Engineer: The target is a DinB-like domain-containing protein from bacteria, and the sequence may be one domain of it. What chemical problem does the site pose?

Analyst: It is a mixed surface. The target's helix offers greasy F81, L82, L85 and I86, with charged R84 among them and K78 nearby. Two loops flank it: N95 to K100, rich in proline, and F144 to I148, with exposed backbone. A binder has to cover the grease while satisfying the charges and polar backbone. Every structure and every effect on binding discussed here is computed; none is measured.

Engineer: The binder is a 93-residue minibinder. Here are the two starting sequences.

Target: MTCDDALVNFEKRLADQIERMQKATDGLTEEQLRAQPEPGVWGVGQVIEHLNLATGPYLTVMDRAIRGASGDGKGLLKLTFLGRLIAKAAGPDGNAPAPKAMSPEANQTGEDVAEWFRQADRVQRLLEVARGKDLVKTKFKNPFLSVISMNMCDGFTIIVEHNERHIRQIEERLPKVVGV

Starting binder, the first parent sequence: SFDDPGSDEEVRRRIREALEFIERNVAPAGLGGNAAAVVQKLIRAAGEEFLRLRREGLPENLDEDMRELYRDARDHLLNEEFFRRLAEEIRAQ

Co-folded model of the target and the binder:
């Protein structure tokens, strides 16, 4: 798969995720957003805040990195060694606990939902800017562990895989917080 | 050409040392909630993946993409400064 083909695939997956998040959050009250299905289990709002805390810092460093990117994106999609492992851990089949920097509180509002959609719009813009760029050689430091160097392929994969994991959790937990 | 980091047992020893280093330098402080556990899980996965890559063939006979991946893996697993800085960042969280 080329980088340009991967960008098309990321765009399609993100559009699906945006539609699913809209459907899941439509009509939720702030009380329902804060509600937990069980003690110690994140509800819809907590999962959304976790996503915002995790994705926002990635977007900041990736926006900065793409400004310096050179323009021959004909290469194949290639993740770094650690980027592959982080994406697997963050994705739907992952089981890593959330570190404190990404841990939500019990205070979610409609603003957390609005922020997620603003971040999704930022990812869409970043995908557009990334077309034709050398994603493999465009590098940034992991925003949570700056000793880890990553590339744009890692970043997009992690964002989309992490979204998928947590949107599935929201969809599974939604009946419990709306009183069904 | 690649430098071989030694036997499978030597790589496993280095992974155990990295895990113990994180445990000694982070876990007593309780910093960052689950941060030490997240990083230790990443270190274990990195060791397992490196050994899997080596077992499935060294990159010398493979294309440049696989060579780069192997080199990247080696440079992380053999880098004591990487683990020292990693522990420092976990403590800061």
């Amino acid at each position: 798969m080329t980088c340009d083909d991967a960008l098309v695939n990321f765009e399609k997956r993100l559009a699906d995720q945006i539609e699913r998040m809209q459907k899941a959050t439509d009509g939720l009250t702030e009380e329902q957003l804060r509600a937990q299905p069980e003690p110690g289990v994140w509800g819809v709002g907590q999962v959304i805040e976790h996503l915002n805390l995790a994705t926002g810092p990635y977007l900041t460093v990736m926006d900065r990195a793409i400004r310096g990117a050179s323009g021959d994106g004909k290469g194949l999609l290639k993740l770094t060694f650690l980027g592959r492992l982080i994406a697997k851990a963050a994705g739907p089949d992952g089981n890593a606990p959330a570190p404190k920097a990404m841990s939500p509180e019990a205070n979610q509002t409609g603003e957390d939902v609005a922020e997620w959609f603003r971040q999704a719009d930022r990812v869409q813009r970043l995908l557009e800017v990334a077309r034709g760029k050398d994603l493999v050689k465009t590098k940034f430091k992991n925003p949570f562990l700056s000793v880890i160097s990553m590339n744009m392929c890692d970043g997009f994969t992690i964002i989309v895989e992490h979204n998928e994991r947590h949107i599935r959790q929201i969809e599974e937990r939604l009946p419990k917080v709306v009183g069904v | 050409s690649f430098d071989d980091p030694g036997s499978d047992e030597e790589v496993r020893r280095r992974i155990r040392e990295a895990l113990e280093f994180i445990e000694r330098n982070v876990a007593p402080a309780g910093l960052g909630g689950n941060a030490a556990a997240v990083v230790q899980k990443l270190i274990r996965a990195a060791g397992e993946e490196f050994l899997r890559l080596r077992r499935e063939g060294l990159p010398e006979n493979l294309d440049e993409d696989m060579r780069e991946l192997y080199r990247d893996a080696r440079d992380h697993l053999l880098n004591e400064e990487f683990f020292r800085r990693l522990a420092e960042e976990i403590r800061a969280q």

Engineer: Is binding predicted to be impaired by L31->E + D72->Q + H76->F, the first in helix 2 and the others in helix 3?

Analyst: No, it's predicted to be preserved, so the parent sequence stays. Position 31 touches nothing on the target before or after. Q72 keeps D72's side-chain H-bond to the backbone of the target's F81 and its packing there. H76 packs against the target's L82; F76 covers F81 too. Binder E68 loses its salt bridge with K78, which may offset the added aromatic contact.

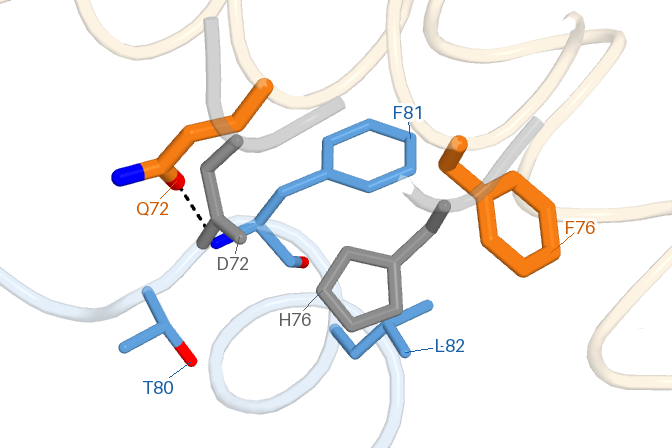
Binder substitutions D72->Q and H76->F near the target's T80, F81 and L82, with old side chains gray, new ones orange and target residues blue. Here and below, any dashes link polar atoms that lie close in one sampled model; the text follows the consensus of the predictions, so the two can differ.

Engineer: Does E23->D + L31->E + A35->L, in helices 1, 2 and 2, weaken or strengthen predicted binding to the target?

Analyst: It strengthens it, and this mutant becomes the parent sequence. Positions 23 and 31 make no steady target contact in either version. A35 only grazes the target's P99, whereas L35 packs against P99 and L145, and binder L77 gains contact with F81. A larger nonpolar side chain plausibly suits that greasy patch, but the three substitutions aren't separated.

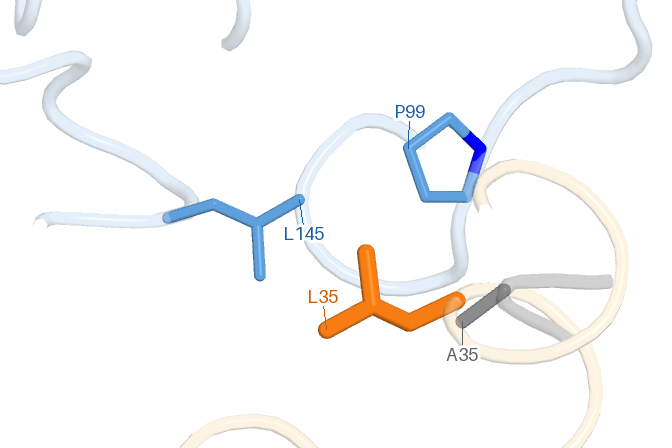
Binder substitution A35->L beside the target's P99 and L145.

Engineer: Would the D72->Q mutant, now alone in helix 3, bind the target weaker than the parent sequence, or stronger?

Analyst: Weaker, by prediction, so the parent sequence is kept. Q72 retains the side-chain H-bond to F81's backbone but loses D72's packing on F81. Elsewhere, K41's H-bond to N95's backbone, E68's salt bridge with K78 and L77's contact with F81 disappear, while L42 gains L82 and A45 gains L85. Perhaps the longer glutamine fits less neatly; alongside H76->F, in the earlier background, that cost doesn't show.

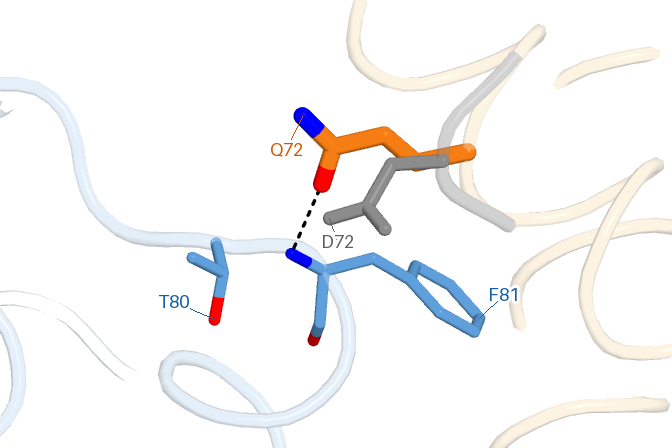
Binder substitution D72->Q near the target's T80 and F81.

Engineer: Could you describe how the A46->N + D65->N + F82->A mutant is predicted to fare against the parent sequence? These sit in helices 2, 3 and 4.

Analyst: It fares far worse, and the parent sequence stands. A46 packs on the target's F81, D65 forms a salt bridge with K78, and F82 covers L82, V147 and I148. The mutant's placement is too uncertain to read new contacts. Asparagine has no charge to pair with K78 and alanine is much smaller than phenylalanine, but the blame can't be divided.

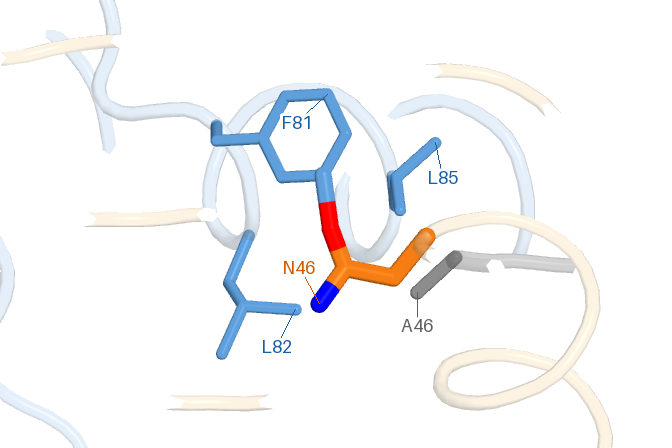
Binder substitution A46->N near the target's F81, L82 and L85.

Engineer: Say whether G33->R + F50->Y, both in helix 2, is predicted to raise binding.

Analyst: It isn't; predicted binding is flat, and the parent sequence is unchanged. Neither G33 nor R33 makes steady target contact, and Y50 grazes F81 just as F50 does. Binder E31 gains packing against K100, without visible benefit. The added hydroxyl probably matters little at so light a contact.

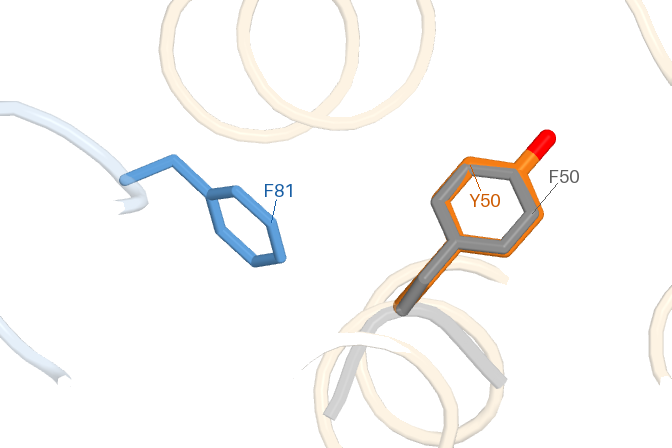
Binder substitution F50->Y near the target's F81.

Engineer: Is L19->V, in helix 1, likely to strengthen binding?

Analyst: No, it's predicted to be neutral, so the parent sequence remains. Neither side chain reaches the target, which fits so small a change in size. The model does lose K41's H-bond to N95's backbone and L77's packing on F81, and the contacts don't explain why that costs nothing.

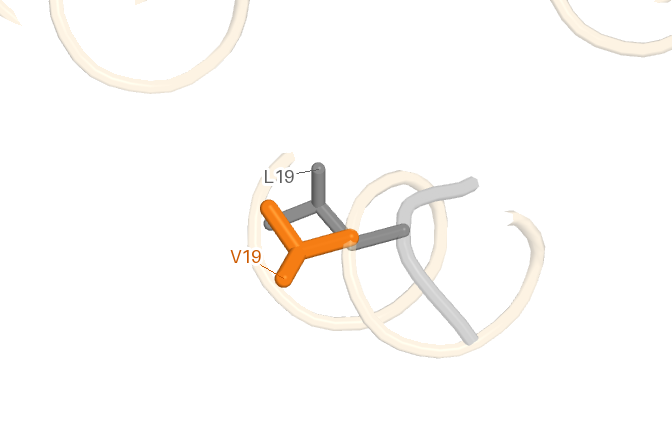
Binder substitution L19->V, with no target residue close enough to be drawn.

Engineer: Is predicted binding impaired by R52->D + L86->F, in helices 2 and 4?

Analyst: Yes, severely, and the parent sequence is kept. R52 sits near the target's R84, a like-charge pairing that D52 removes without making a steady contact of its own. L86 packs on L145 and V147; F86 reaches I148 as well, while neighboring F82 loses I148. The bulkier ring may crowd F82, but these contacts don't account for so large a drop.

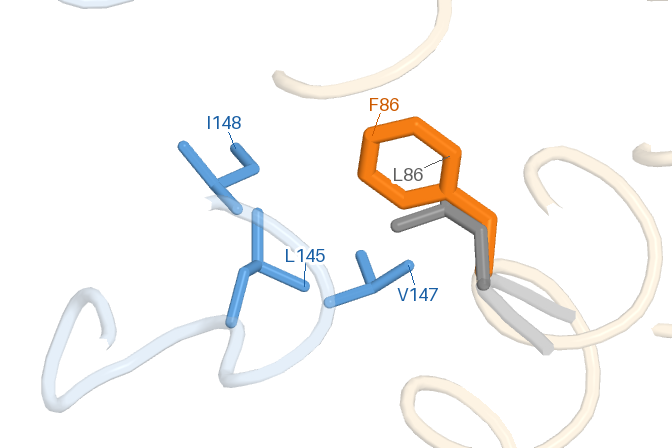
Binder substitution L86->F near the target's L145, V147 and I148.

Engineer: Does D65->S + F82->Y, in helices 3 and 4, weaken or strengthen predicted binding?

Analyst: It weakens it, leaving the parent sequence in place. S65 merely brushes K78, and the salt bridge is gone. Y82 still packs on the target's L82 and V147 but not I148. L42 gains L82, while K41 loses its H-bond to N95's backbone. Serine's lack of charge is one plausible cost, though the tyrosine may contribute.

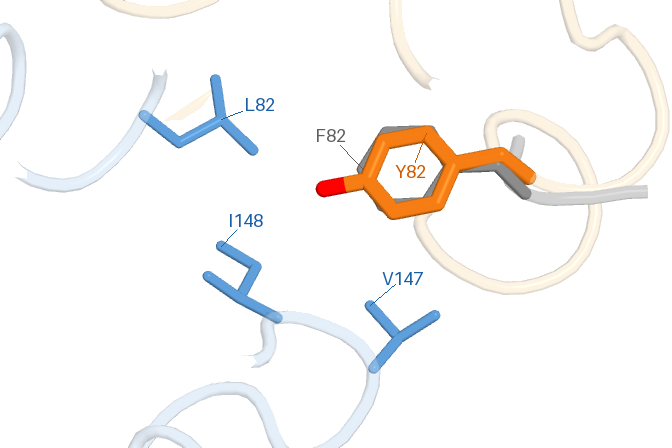
Binder substitution F82->Y near the target's L82, V147 and I148.

Engineer: Would the F82->R + E89->A mutant, changed twice in helix 4, bind weaker than the parent sequence, or stronger?

Analyst: Far weaker, by prediction, so the parent sequence stays. F82 covers the target's L82, V147 and I148. E89 packs on L145 and S146, and its side chain H-bonds to S146 and to the backbone of S146 and V147. The mutant has no dependable pose. Alanine cannot make those side-chain H-bonds, and a charged arginine suits a greasy pocket poorly; either could be responsible.

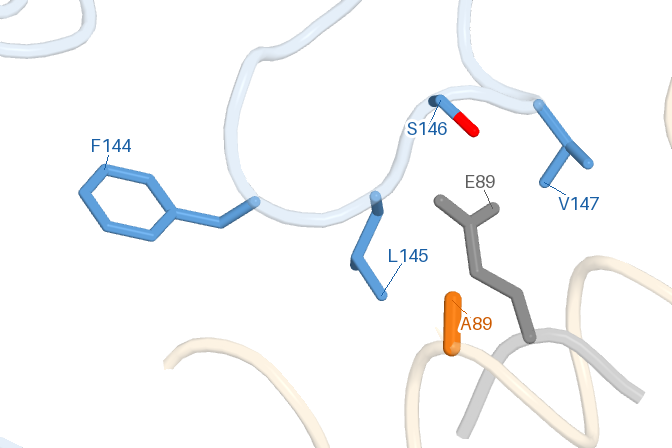
Binder substitution E89->A near the target's F144, L145, S146 and V147.

Engineer: How is the L35->T + D65->A + F82->L mutant, spanning helices 2, 3 and 4, predicted to fare?

Analyst: It fares worse than the parent sequence, which is kept. T35 only skims P99 and K100, where L35 packs on P99 and L145. A65 touches nothing, so the K78 salt bridge is lost. The binder's new L82 packs on V147 alone, and L77 loses F81. L42 gains the target's L82 and L86 gains I148, evidently not enough. Lost charge and lost nonpolar bulk are both plausible causes.

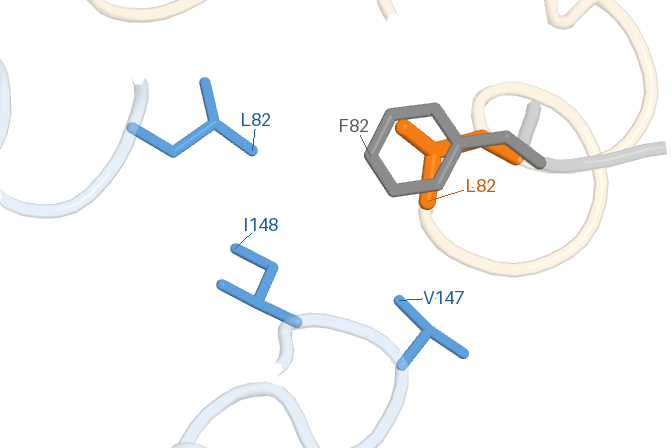
Binder substitution F82->L near the target's L82, V147 and I148.

Engineer: Say whether L42->G + E68->K + R85->W, in helices 2, 3 and 4, is predicted to raise binding.

Analyst: It isn't; it lowers it by a large margin, and the parent sequence stays. L42 packs on the target's L85 and I86, E68 pairs with K78, and R85 packs on V147. No mutant pose is reliable enough to show replacements. Lysine at 68 would put like charges together near K78, a plausible penalty, but the mutant doesn't isolate it.

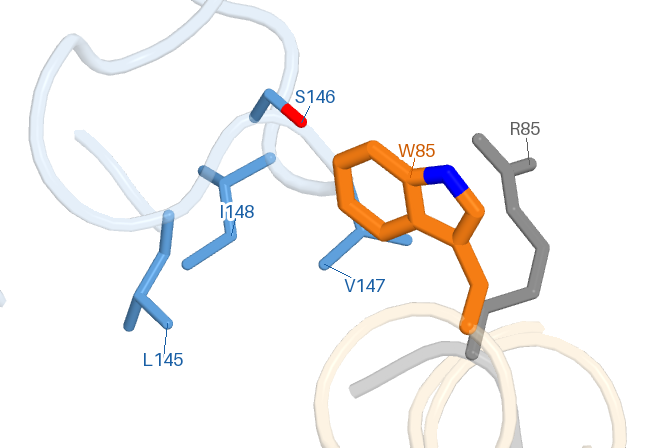
Binder substitution R85->W, laid onto the earlier design's pose, near the target's L145, S146, V147 and I148.

Engineer: Is L69->A + A73->K + I90->K, two in helix 3 and one in helix 4, likely to strengthen binding?

Analyst: No, it's predicted to weaken it greatly, so the parent sequence is retained. L69 packs on F81 and R84, A73 packs on F81, and I90 lightly touches L145. The mutant's contacts can't be read with confidence. Trading nonpolar surface for two charged lysines plausibly hurts here, though no single change can be blamed.

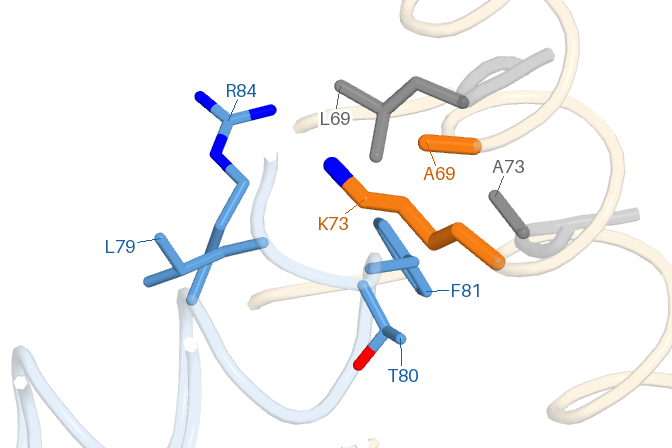
Binder substitutions L69->A and A73->K, laid onto the earlier design's pose, near the target's L79, T80, F81 and R84.

Engineer: Is predicted binding impaired by K41->M + E49->R, both in helix 2?

Analyst: Yes, impaired, and the parent sequence stands. K41's side chain H-bonds to N95's backbone and packs on P97; M41 packs on A96 instead. E49 packs on F81 and L85 and pairs with R84, while R49 keeps only F81. R52's like-charge approach to R84 also goes, as does L77's contact with F81. Losing the opposite charge beside R84 is a likely cost, but the methionine could share it.

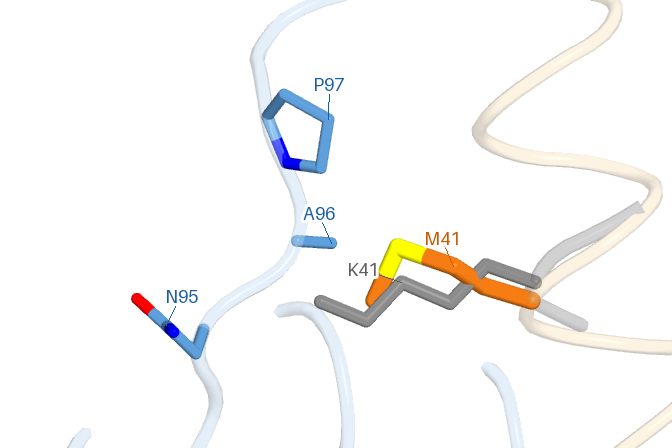
Binder substitution K41->M near the target's N95, A96 and P97.

Engineer: Does L35->A + A73->P + F82->A, in helices 2, 3 and 4, weaken or strengthen predicted binding?

Analyst: It weakens it drastically; the parent sequence is kept. The old side chains cover P99 and L145 from position 35, F81 from 73, and the target's L82, V147 and I148 from 82. The new pose is too unsure to interpret. Proline commonly disrupts helices, so it may disturb helix 3, but the two losses of bulk are confounded with it.

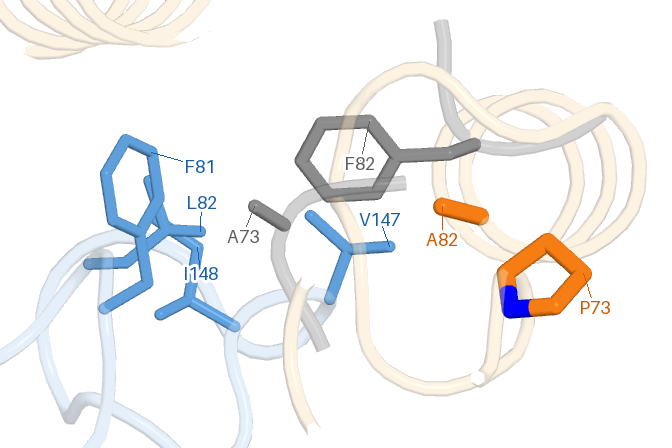
Binder substitutions F82->A and A73->P near the target's F81, L82, V147 and I148.

Engineer: Would the E89->I mutant, a single change in helix 4, bind weaker than the parent sequence, or stronger?

Analyst: Far weaker, by prediction, so the parent sequence remains. E89 H-bonds through its side chain to S146 and to the backbone of S146 and V147, besides packing on L145 and S146. No trustworthy pose emerges for I89. Isoleucine's side chain cannot H-bond, the likeliest reason, and here no other substitution shares the blame.

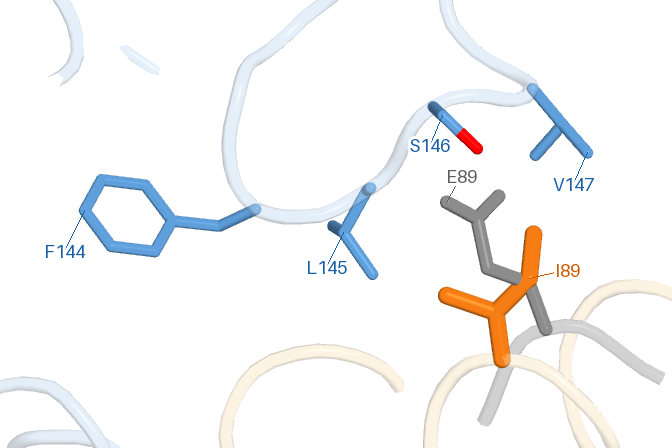
Binder substitution E89->I near the target's F144, L145, S146 and V147.

Engineer: How is the K41->T + I90->V mutant, in helices 2 and 4, predicted to fare?

Analyst: It fares worse, and the parent sequence holds. T41 only skims A96 and P97, without K41's H-bond to N95's backbone. V90 touches L145 as lightly as I90 does, and L77 loses F81. Threonine's shorter, uncharged side chain is the likelier weakness, though the pair isn't separated.

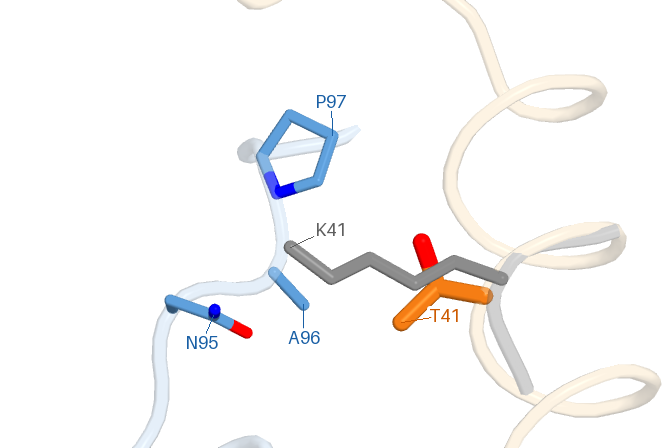
Binder substitution K41->T near the target's N95, A96 and P97.

Engineer: Say whether Q40->K + L53->I, both in helix 2, is predicted to raise binding.

Analyst: It is, and this mutant becomes the parent sequence. Position 40 makes no steady target contact either way, and I53 touches F81 more lightly than L53 does. Meanwhile E31 packs on K100 and N34's side chain H-bonds to K100's backbone, though Q93 loses its H-bond to F144's backbone. The new polar contact at K100 may help, but the direct contacts don't settle which substitution matters.

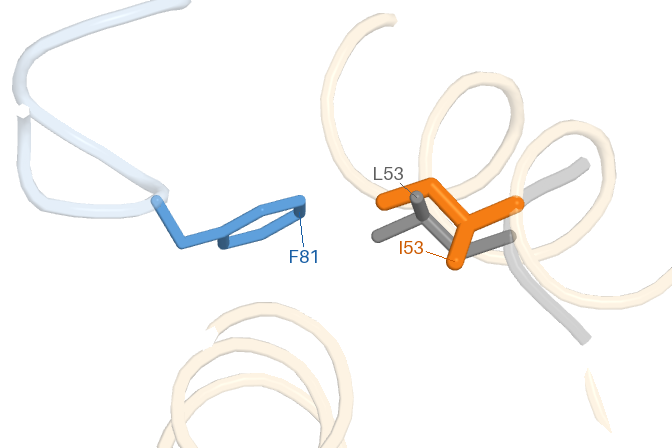
Binder substitution L53->I near the target's F81.

Engineer: Is A73->G, in helix 3, likely to strengthen binding?

Analyst: Yes, by prediction, and it too is carried forward. G73 touches F81 only lightly, where A73 packs on it, but binder F50 now packs on F81. Glycine's smaller size may make room for that, an inference from this single substitution.

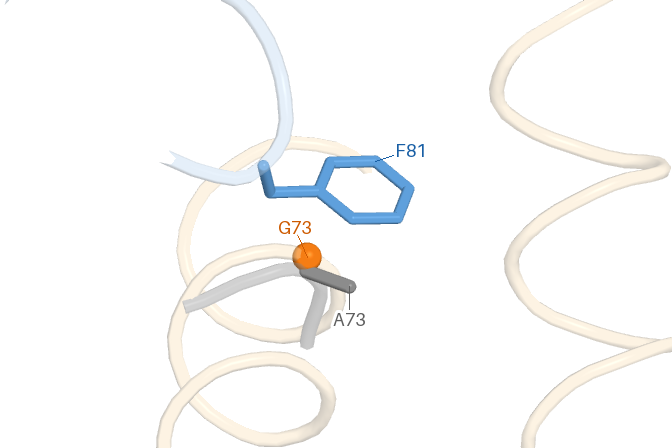
Binder substitution A73->G near the target's F81.

Engineer: Which design is best overall?

Analyst: This last one, predicted to bind far better than the start. It carries E23->D, L31->E, A35->L, Q40->K, L53->I and A73->G.

Final binder: SFDDPGSDEEVRRRIREALEFIDRNVAPAGEGGNLAAVVKKLIRAAGEEFLRIRREGLPENLDEDMRELYRDGRDHLLNEEFFRRLAEEIRAQ

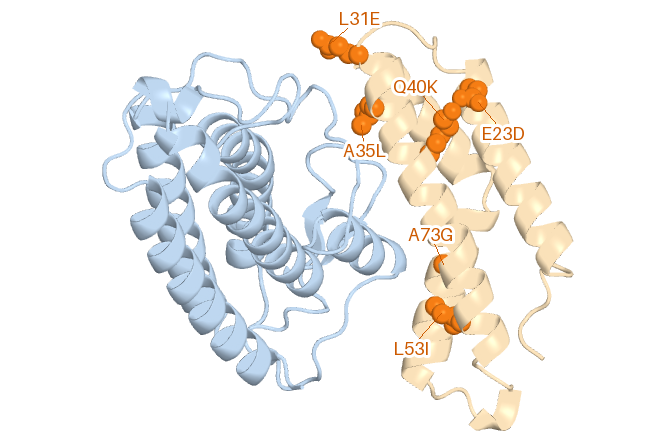
The whole final complex, with the target pale blue, the binder pale orange and side chains that differ from the start as orange spheres.

Engineer: What does this target want from a binder?

Analyst: The predictions favor a nonpolar surface around the target's F81, framed by well-placed charges. In the final model, A46, F50, I53, L69 and L77 gather at F81, while L42 covers L85 and I86. Position 73 favors something small: glycine helps alone, while lysine and proline appear only in mutants that fare far worse.

F82 is best left as a large, purely nonpolar aromatic. Alanine, arginine, tyrosine and leucine all accompany losses, though never alone. E89 has the clearest case: its acidic side chain serves the S146 and V147 loop, and isoleucine alone is predicted to be very costly.

Acids at 65 and 68 suit K78, and E49 suits R84; replacements there come only in weaker combinations. D72 is preferable to glutamine by itself, though glutamine is tolerated beside F76. K41 seems useful near N95, since methionine and threonine both accompany losses, yet losing its H-bond isn't always costly. Leucine at 35 arrives with a gain, but the final model shows no steady contact for it, so its role is uncertain.

What to avoid, then, is stripping bulk from the greasy contacts, placing positive charge against K78 or R84, and removing E89's H-bonding group. Whether any of these designs really binds remains unknown.